# Designing an antibody against an SDR family oxidoreductase

A glutamine near the end of a helix is the most distinctive residue of this site, taking hydrogen bonds from both chains of the starting antibody Fv. The target is an SDR family NAD(P)-dependent oxidoreductase from Pseudomonadota, possibly just one domain of it. All structures and outcomes here are computed, and none is measured in a laboratory.

Target sequence: MRMNRLLNKVAIITGASSGIGRTTAKLFAQEGAEVVVAARREHELDLLVTEIVQAGGEAKAFTGDFS

Starting design: VH: QVQLVQSGAEVKKPGASVKVSCKASGYTFTGYNINWVRQAPGQGLEWMGWINPRNGRTNYAQKVQGRVTMTADTSTSTAYMDLRSLRSDDTAVYYCARQDNNPFKPSRFGMDVWGQGTTVTVSS VL: DIVMTQTPLSLSVTPGQPASISCKSSQSFLYKDYGNFFYWYLQKPGQPPQLLIYEASKRASGVPDRFSGSGSGTDFTLKISRVEAEDVGIYYCMQGYQTSYTFGQGTKVEIK

A model of the two together, with the target as the first chain:
Amino acid sequence: MRMNRLLNKVAIITGASSGIGRTTAKLFAQEGAEVVVAARREHELDLLVTEIVQAGGEAKAFTGDFS
Amino acid sequence: QVQLVQSGAEVKKPGASVKVSCKASGYTFTGYNINWVRQAPGQGLEWMGWINPRNGRTNYAQKVQGRVTMTADTSTSTAYMDLRSLRSDDTAVYYCARQDNNPFKPSRFGMDVWGQGTTVTVSS
Amino acid sequence: DIVMTQTPLSLSVTPGQPASISCKSSQSFLYKDYGNFFYWYLQKPGQPPQLLIYEASKRASGVPDRFSGSGSGTDFTLKISRVEAEDVGIYYCMQGYQTSYTFGQGTKVEIK
């Protein structure tokens, strides 16, 4: 299995607090990407960032209006 | 059998540096972060940071940011913690501990295997 | 900064009797799908710490069922239903939040 397929890449994932967005953020981080995750609810993004970073990945959250 | 074996005790003077090693065996080294946790004499546990051997990413506790470097050598399955500009309050036992780095197996399993500890004494 | 406060700091227990240790976090952190990043460790005399409980309530491999964890939000409890001589040591809670881990100050458990 090849590791770090996205090392040094930055991925921006909207709708990241649940569902496919959340899964995508974890997959990309596992492959070495820095993920920028965006959704309306700050607490759910804090959980996702915690999960990614505590697993040795890199993420940061952007909470805000998505209109 | 899974184990982490650390380097031997160190005696240092203030201002010096120390590098502690942590050799892993019995598991896939890149599948786990290596955390470093220290314990001053008669005190509790203090988390210092981790390294992800899969990609070299590190995360350091604020108290030691700027003085610590954590590295990993995947060819020898060995992690290292280098602490610089030592002070007397850095006197402690330093532990390494592994933690699963798969975000789909939540890191919530904690630090499940620990090294035996390395005593570092900083005295003038 | 998250502060983890354990009570009591010291506990002397008659063998076979229950023990209960509280840990309170200065900051609430709720997990919907993956449980809590909340843990208990035991450090027996002269040994490195060992994992007892993860996700606030799940026992690590090989941990006897007399150990149970509970709690959510800011308040967490470790219970030992019947303390045995091998349970002597210092118990630490730990919480993960974003980029860091924080330990409680420890609870020393002794046998009377």
């Amino acid at each position: 299995m090849r590791m770090n397929r996205l090392l040094n890449k930055v991925a921006i994932i909207t709708g990241a607090s649940s569902g496919i967005g959340r899964t995508t953020a974890k997959l990309f981080a596992q492959e070495g990407a820095e993920v920028v995750v965006a959704a309306r609810r700050e607490h759910e993004l804090d959980l996702l960032v915690t999960e990614i970073v505590q697993a040795g990945g890199e993420a940061k959250a952007f909470t805000g209006d998505f209109s | 059998q899974v184990q982490l074996v650390q380097s031997g005790a160190e005696v240092k003077k203030p201002g010096a540096s120390v590098k502690v090693s942590c050799k892993a065996s019995g598991y896939t080294f890149t599948g786990y972060n290596i955390n470093w946790v220290r314990q001053a004499p008669g005190q509790g546990l203090e988390w210092m940071g981790w390294i992800n051997p899969r990609n070299g990413r590190t995360n350091y506790a604020q108290k030691v940011q700027g003085r610590v470097t954590m590295t990993a050598d995947t060819s020898t399955s060995t992690a290292y913690m280098d602490l610089r500009s030592l002070r007397s309050d850095d006197t402690a036992v330093y532990y390494c501990a592994r933690q699963d780095n798969n975000p789909f197996k939540p890191s919530r399993f904690g630090m499940d295997v620990w090294g035996q500890g390395t005593t570092v004494t900083v005295s003038s | 900064d998250i502060v983890m406060t354990q009570t009591p700091l010291s506990l002397s227990v008659t063998p076979g009797q229950p023990a209960s240790i509280s840990c309170k976090s200065s900051q609430s952190f709720l997990y919907k799908d993956y449980g809590n990043f909340f843990y208990w460790y035991l450090q027996k005399p002269g040994q490195p710490p060992q994992l007892l409980i993860y996700e606030a309530s799940k026992r690590a491999s090989g941990v006897p069922d007399r150990f149970s964890g509970s709690g959510s939000g800011t308040d967490f409890t470790l219970k030992i239903s019947r303390v045995e001589a091998e349970d002597v040591g210092i118990y630490y809670c730990m919480q993960g939040y974003q980029t860091s881990y924080t330990f409680g100050q420890g609870t020393k458990v002794e046998i009377k």

H: and L: mark the binder's heavy and light chains, and residues without a prefix are the target's. Numbering runs sequentially along each chain. Each variant is compared with the parent sequence, the best design so far.

1. What happens with H:N33Y and L:L30F, given that H:Asn33 hydrogen-bonds to the Gln54 backbone and L:Leu30 has no stable contact? The pair is predicted to be very harmful. No reliable complex emerges. A ring may not fit where the small amide sits, though either edit could be responsible.

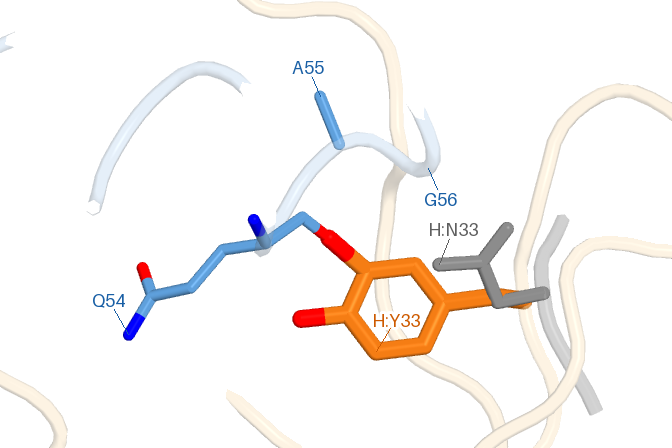
H:N33Y beside Gln54, Ala55 and Gly56, with the old side chain gray, the new one orange and target residues blue. Throughout, dashed lines are the polar contacts of just the one model drawn; the text counts only contacts that most of the models share.

2. Do L:F29L and L:K32S matter, when neither old residue holds on to the target? The variant ranks lower. L:Ser32 grazes His43, while L:Phe37 loses its packing against Thr50 and Glu51, and L:Tyr97 its hydrogen bond to Asp46. The edits may shift the first light-chain loop.

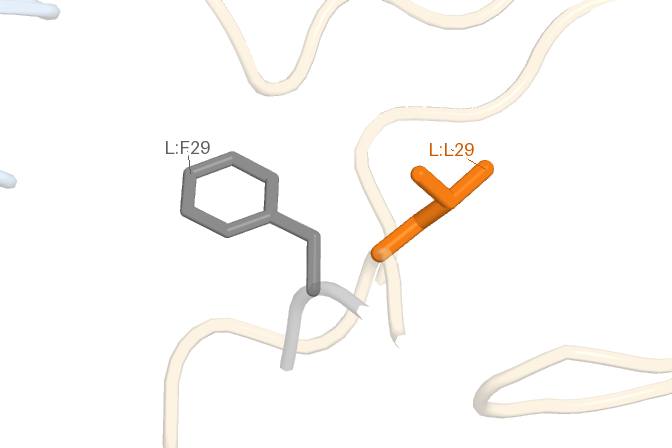
L:F29L, with the old binder laid onto the new pose and no target residue near enough to draw.

3. What about L:F29L with H:R54I, where H:Arg54 rests against Met3 and bonds through its backbone to Asn4? Computed binding goes down sharply, and the binder cannot be placed with confidence. Branched isoleucine may suit this loop poorly, but its effect is not isolated.

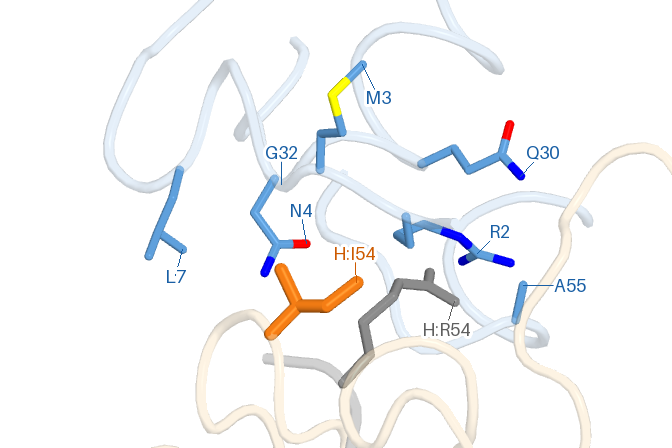
H:R54I with nearby target residues, including Arg2, Met3 and Asn4.

4. H:Thr30 only brushes Met3, and H:Asn102 only brushes Gln30 and Ala55, so what do H:T30W and H:N102Q do? They come out far behind in the prediction, leaving the pose uncertain. Both side chains grow, so crowding is plausible: a faint contact need not mean spare room.

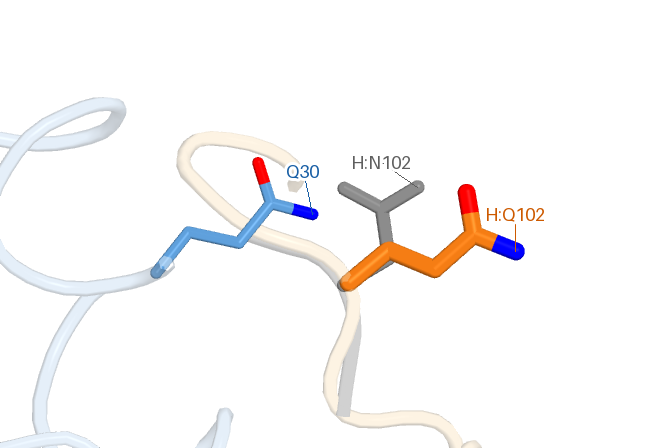
H:N102Q near Gln30, with the variant laid onto the earlier design's pose.

5. How does H:R54Y fare alone, replacing the arginine that meets Met3 and Asn4? It is predicted to be helpful and gives the new parent sequence. H:Tyr54 lies against Arg2, Gln30 and Glu31 and hydrogen-bonds to Glu31, while H:Asn55 gains a bond to the Gly56 backbone. The ring probably supplies a broad packing surface, and its hydroxyl a partner for the carboxylate.

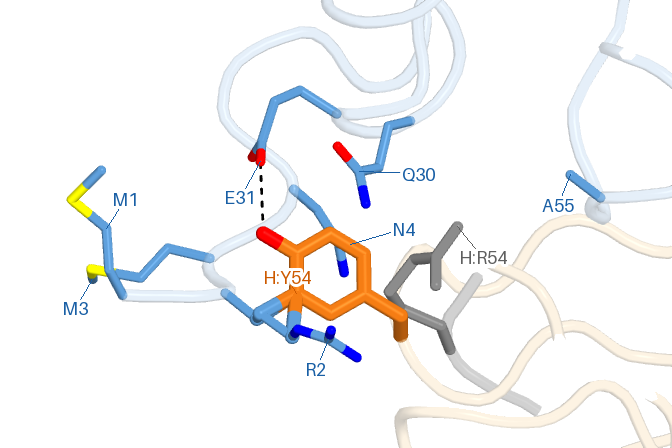
H:R54Y among target residues including Arg2, Met3, Gln30 and Glu31.

6. What follows from L:F37H and L:Y101Q, when L:Phe37 covers Leu47, Thr50 and Glu51, and L:Tyr101 both touches and hydrogen-bonds to Gln54? The variant is computed to be strongly unfavorable, with no dependable pose. Making both positions more polar may remove too much packing along the helix, though their shares are unknown.

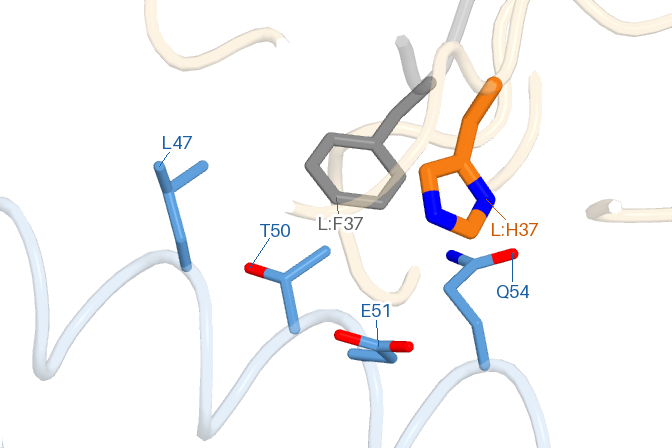
L:F37H beside Leu47, Thr50, Glu51 and Gln54.

7. And L:Y101T, at that same Gln54 contact, together with L:D33E, where L:Asp33 bonds to His43 and touches Leu47? Computed binding goes up, and both edits are kept. L:Thr101 still bonds to Gln54, while L:Glu33 retains only the Leu47 contact. L:Tyr34 gains contacts with Asp46 and Thr50, and L:Phe37 with Gln54, although H:Asn33 and L:Gly96 lose bonds to Gln54. The light chain may settle better against the helix, through either edit or both.

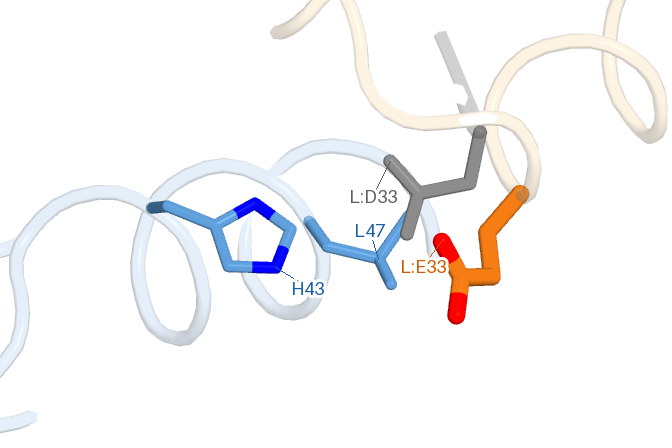
L:D33E beside His43 and Leu47.

8. H:Asn52 sits against Gly56 and bonds to its backbone, while H:Asn102 skims Gln30 and Ala55; what of H:N52Q and H:N102I? The variant ranks far lower and has no trustworthy pose. A longer amide may overshoot the backbone, or isoleucine may disturb its own loop.

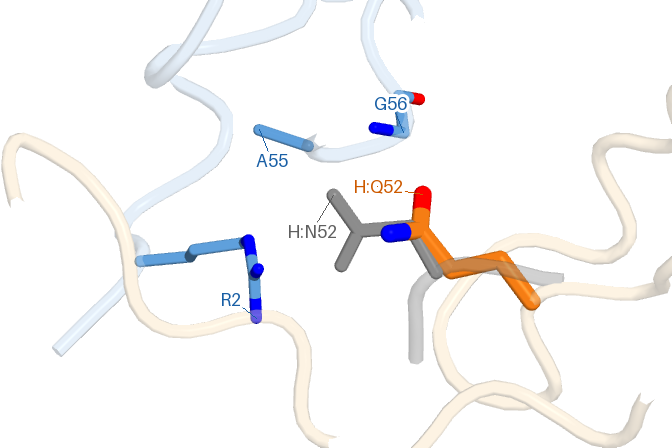
H:N52Q near Arg2, Ala55 and Gly56.

9. What comes of H:N101S and H:F104Y, where H:Asn101 just reaches Ala55 and H:Phe104 leans on Lys26 and Leu27? The pair is predicted to be harmful. H:Ser101 remains marginal and H:Tyr104 adds Gln30, but H:Tyr54 loses Met3 and Glu31. That loss in another loop may outweigh the local gain.

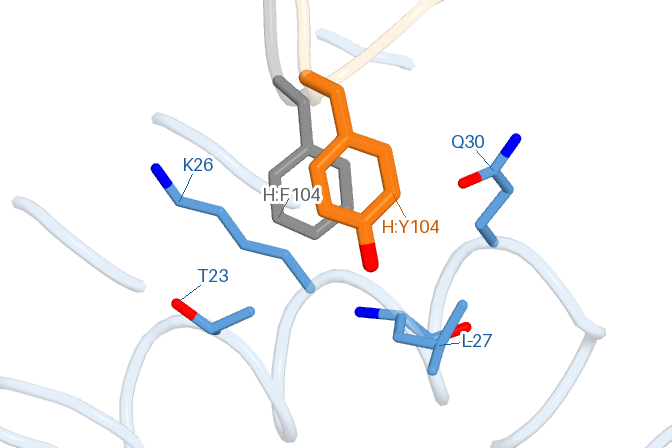
H:F104Y beside Thr23, Lys26, Leu27 and Gln30.

10. H:Asn55 touches Gly32, bonds to the Ala29 and Gly56 backbones, and reaches Asn4 with its own backbone, so what does H:N55T change? It is predicted to be harmless, with no clear gain, and is not kept. H:Thr55 retains only the Gly32 contact, suggesting that those hydrogen bonds contribute little overall.

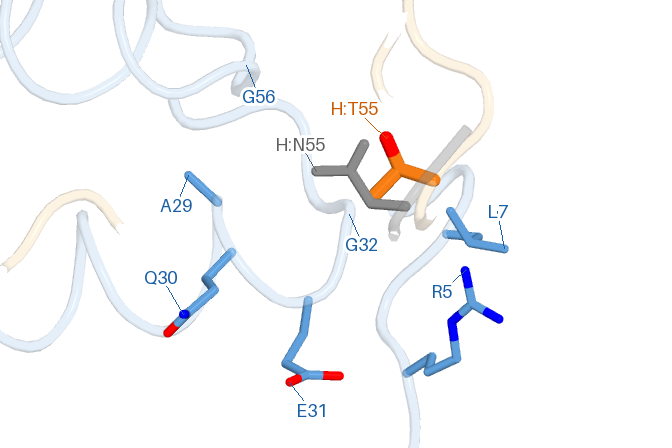
H:N55T among target residues including Ala29, Gly32 and Gly56.

11. What if H:N52D and H:N101D put acids in place of the amides that bond to Gly56 and graze Ala55? Computed binding goes down steeply, and no convincing complex forms. Aspartate's side chain cannot donate a hydrogen bond to a backbone carbonyl, and burying charge is costly, which could count against either edit.

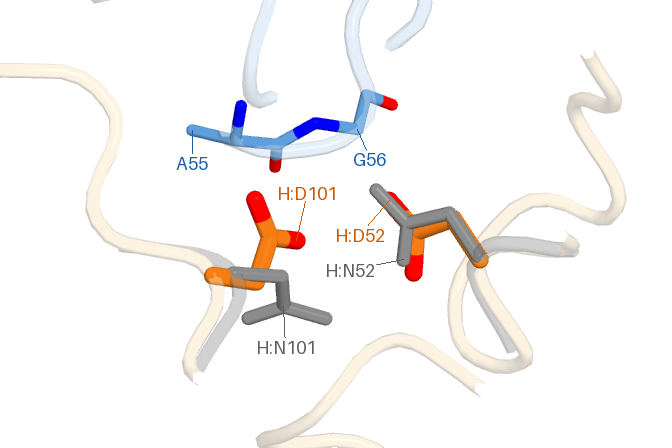
H:N52D and H:N101D near Ala55 and Gly56, with the variant laid onto the earlier design's pose.

12. How does H:S107G do, when the parent sequence's serine has no lasting target contact? It comes out level in the prediction and is left aside. Glycine makes no lasting contact either, although the H:Pro103 backbone gains a bond to Lys26. The hydroxyl appears dispensable here.

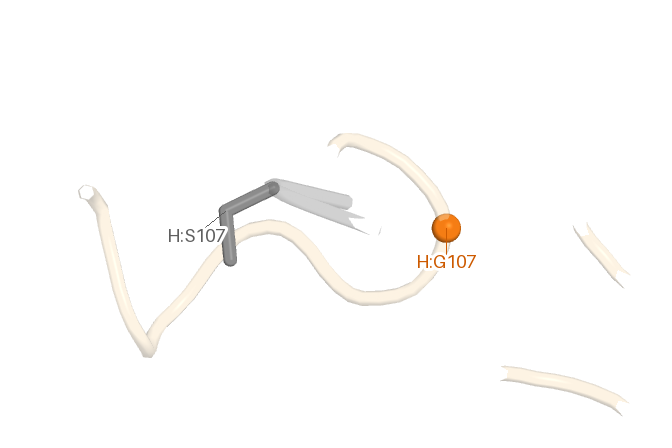
H:S107G, with the old binder laid onto the new pose and no target residue within drawing range.

13. What does H:N55R do in place of the asparagine that contacts Asn4, Ala29, Gly32 and Gly56? It is computed to be highly unfavorable. H:Arg55 keeps only Gly32, and H:Tyr54 loses Gln30 and Glu31, despite gains elsewhere at Gln54 and Ala55. Threonine gives up the same asparagine bonds without penalty, so arginine's bulk or charge is the likelier cause.

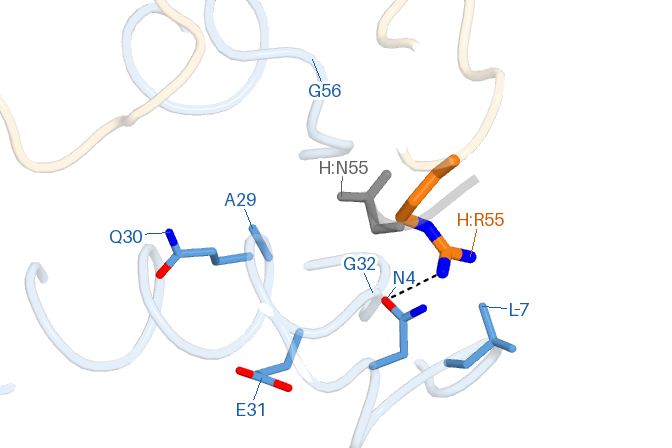
H:N55R among target residues including Asn4, Glu31 and Gly32.

14. Neither H:Asp100 nor L:Leu30 engages the target steadily; what happens with H:D100G and L:L30K? The variant ranks higher and becomes the parent sequence. H:Gly100 lightly meets Gln54 and Ala55, while L:Lys30 stays uninvolved. H:Asn33 and H:Gln99 gain bonds to the Gln54 backbone and H:Arg57 packs against Gly57, although H:Tyr54 loses packing at Gln30 and Glu31. Removing the acid may let the loop sit closer, but the lysine could also contribute.

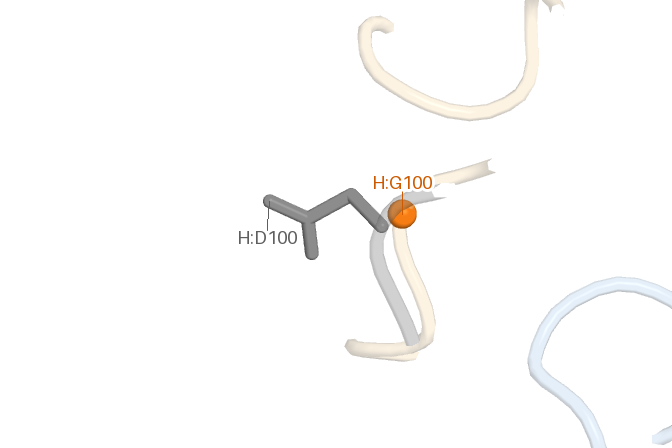
H:D100G, with no target residue close enough to be drawn.

15. What about H:R57H and H:P103R, where H:Arg57 forms a salt bridge with Glu58 and bonds to the Gly32 backbone, and H:Pro103 nestles among Lys26, Gln30 and Ala55? The variant comes out far behind in the prediction, with its placement unresolved. Histidine probably cannot replace arginine's reach and charge, and arginine may not fit the proline's space; either could suffice.

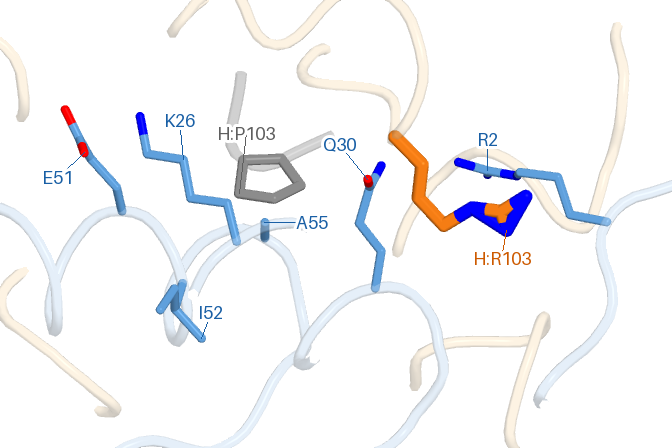
H:P103R near target residues including Lys26, Gln30 and Ala55, with the variant laid onto the earlier design's pose.

The best design is variant 14, carrying H:R54Y, H:D100G, L:L30K, L:D33E and L:Y101T. It ranks far higher than the start, and its interface is predicted with confidence.

Final design: VH: QVQLVQSGAEVKKPGASVKVSCKASGYTFTGYNINWVRQAPGQGLEWMGWINPYNGRTNYAQKVQGRVTMTADTSTSTAYMDLRSLRSDDTAVYYCARQGNNPFKPSRFGMDVWGQGTTVTVSS VL: DIVMTQTPLSLSVTPGQPASISCKSSQSFKYKEYGNFFYWYLQKPGQPPQLLIYEASKRASGVPDRFSGSGSGTDFTLKISRVEAEDVGIYYCMQGYQTSTTFGQGTKVEIK

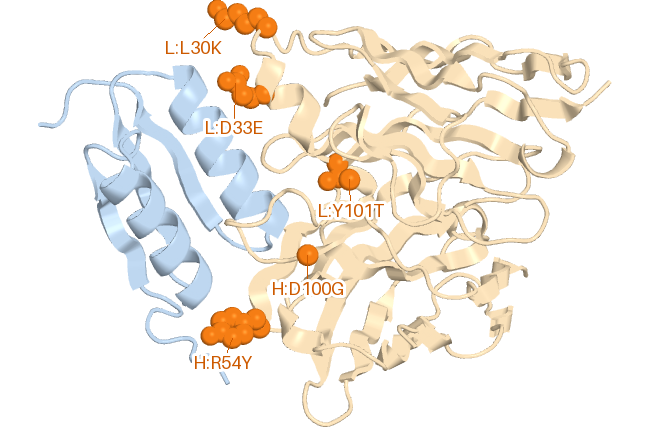
The whole final complex, with the target pale blue, the binder pale orange and side chains that differ from the start as orange spheres.

What, then, does this target want? The predictions favor neutral hydrogen-bonding groups around Gln54 and Gly56, supplied by H:Asn33, H:Asn52, H:Gln99 and the L:Gln98 backbone. Nonpolar surfaces surround them: H:Trp50 on Val53, H:Pro103 and H:Phe104 on the helix bearing Lys26, and L:Phe37 on Leu47, Thr50 and Glu51. At the edges, H:Arg57 pairs with Glu58, while L:Tyr97 and L:Gln98 bond to Asp46.

H:Tyr54, which ends up against Met3 and Asn4, is the only predicted gain traced to a single edit. The small H:Gly100 and L:Thr101 are each favored as part of a pair, and H:Asn55 tolerates threonine but not arginine. The predictions also favor avoiding added bulk or charge against the backbone from Gln54 to Gly56, and keeping the nonpolar contacts and salt bridge intact, although those lessons rest on paired edits.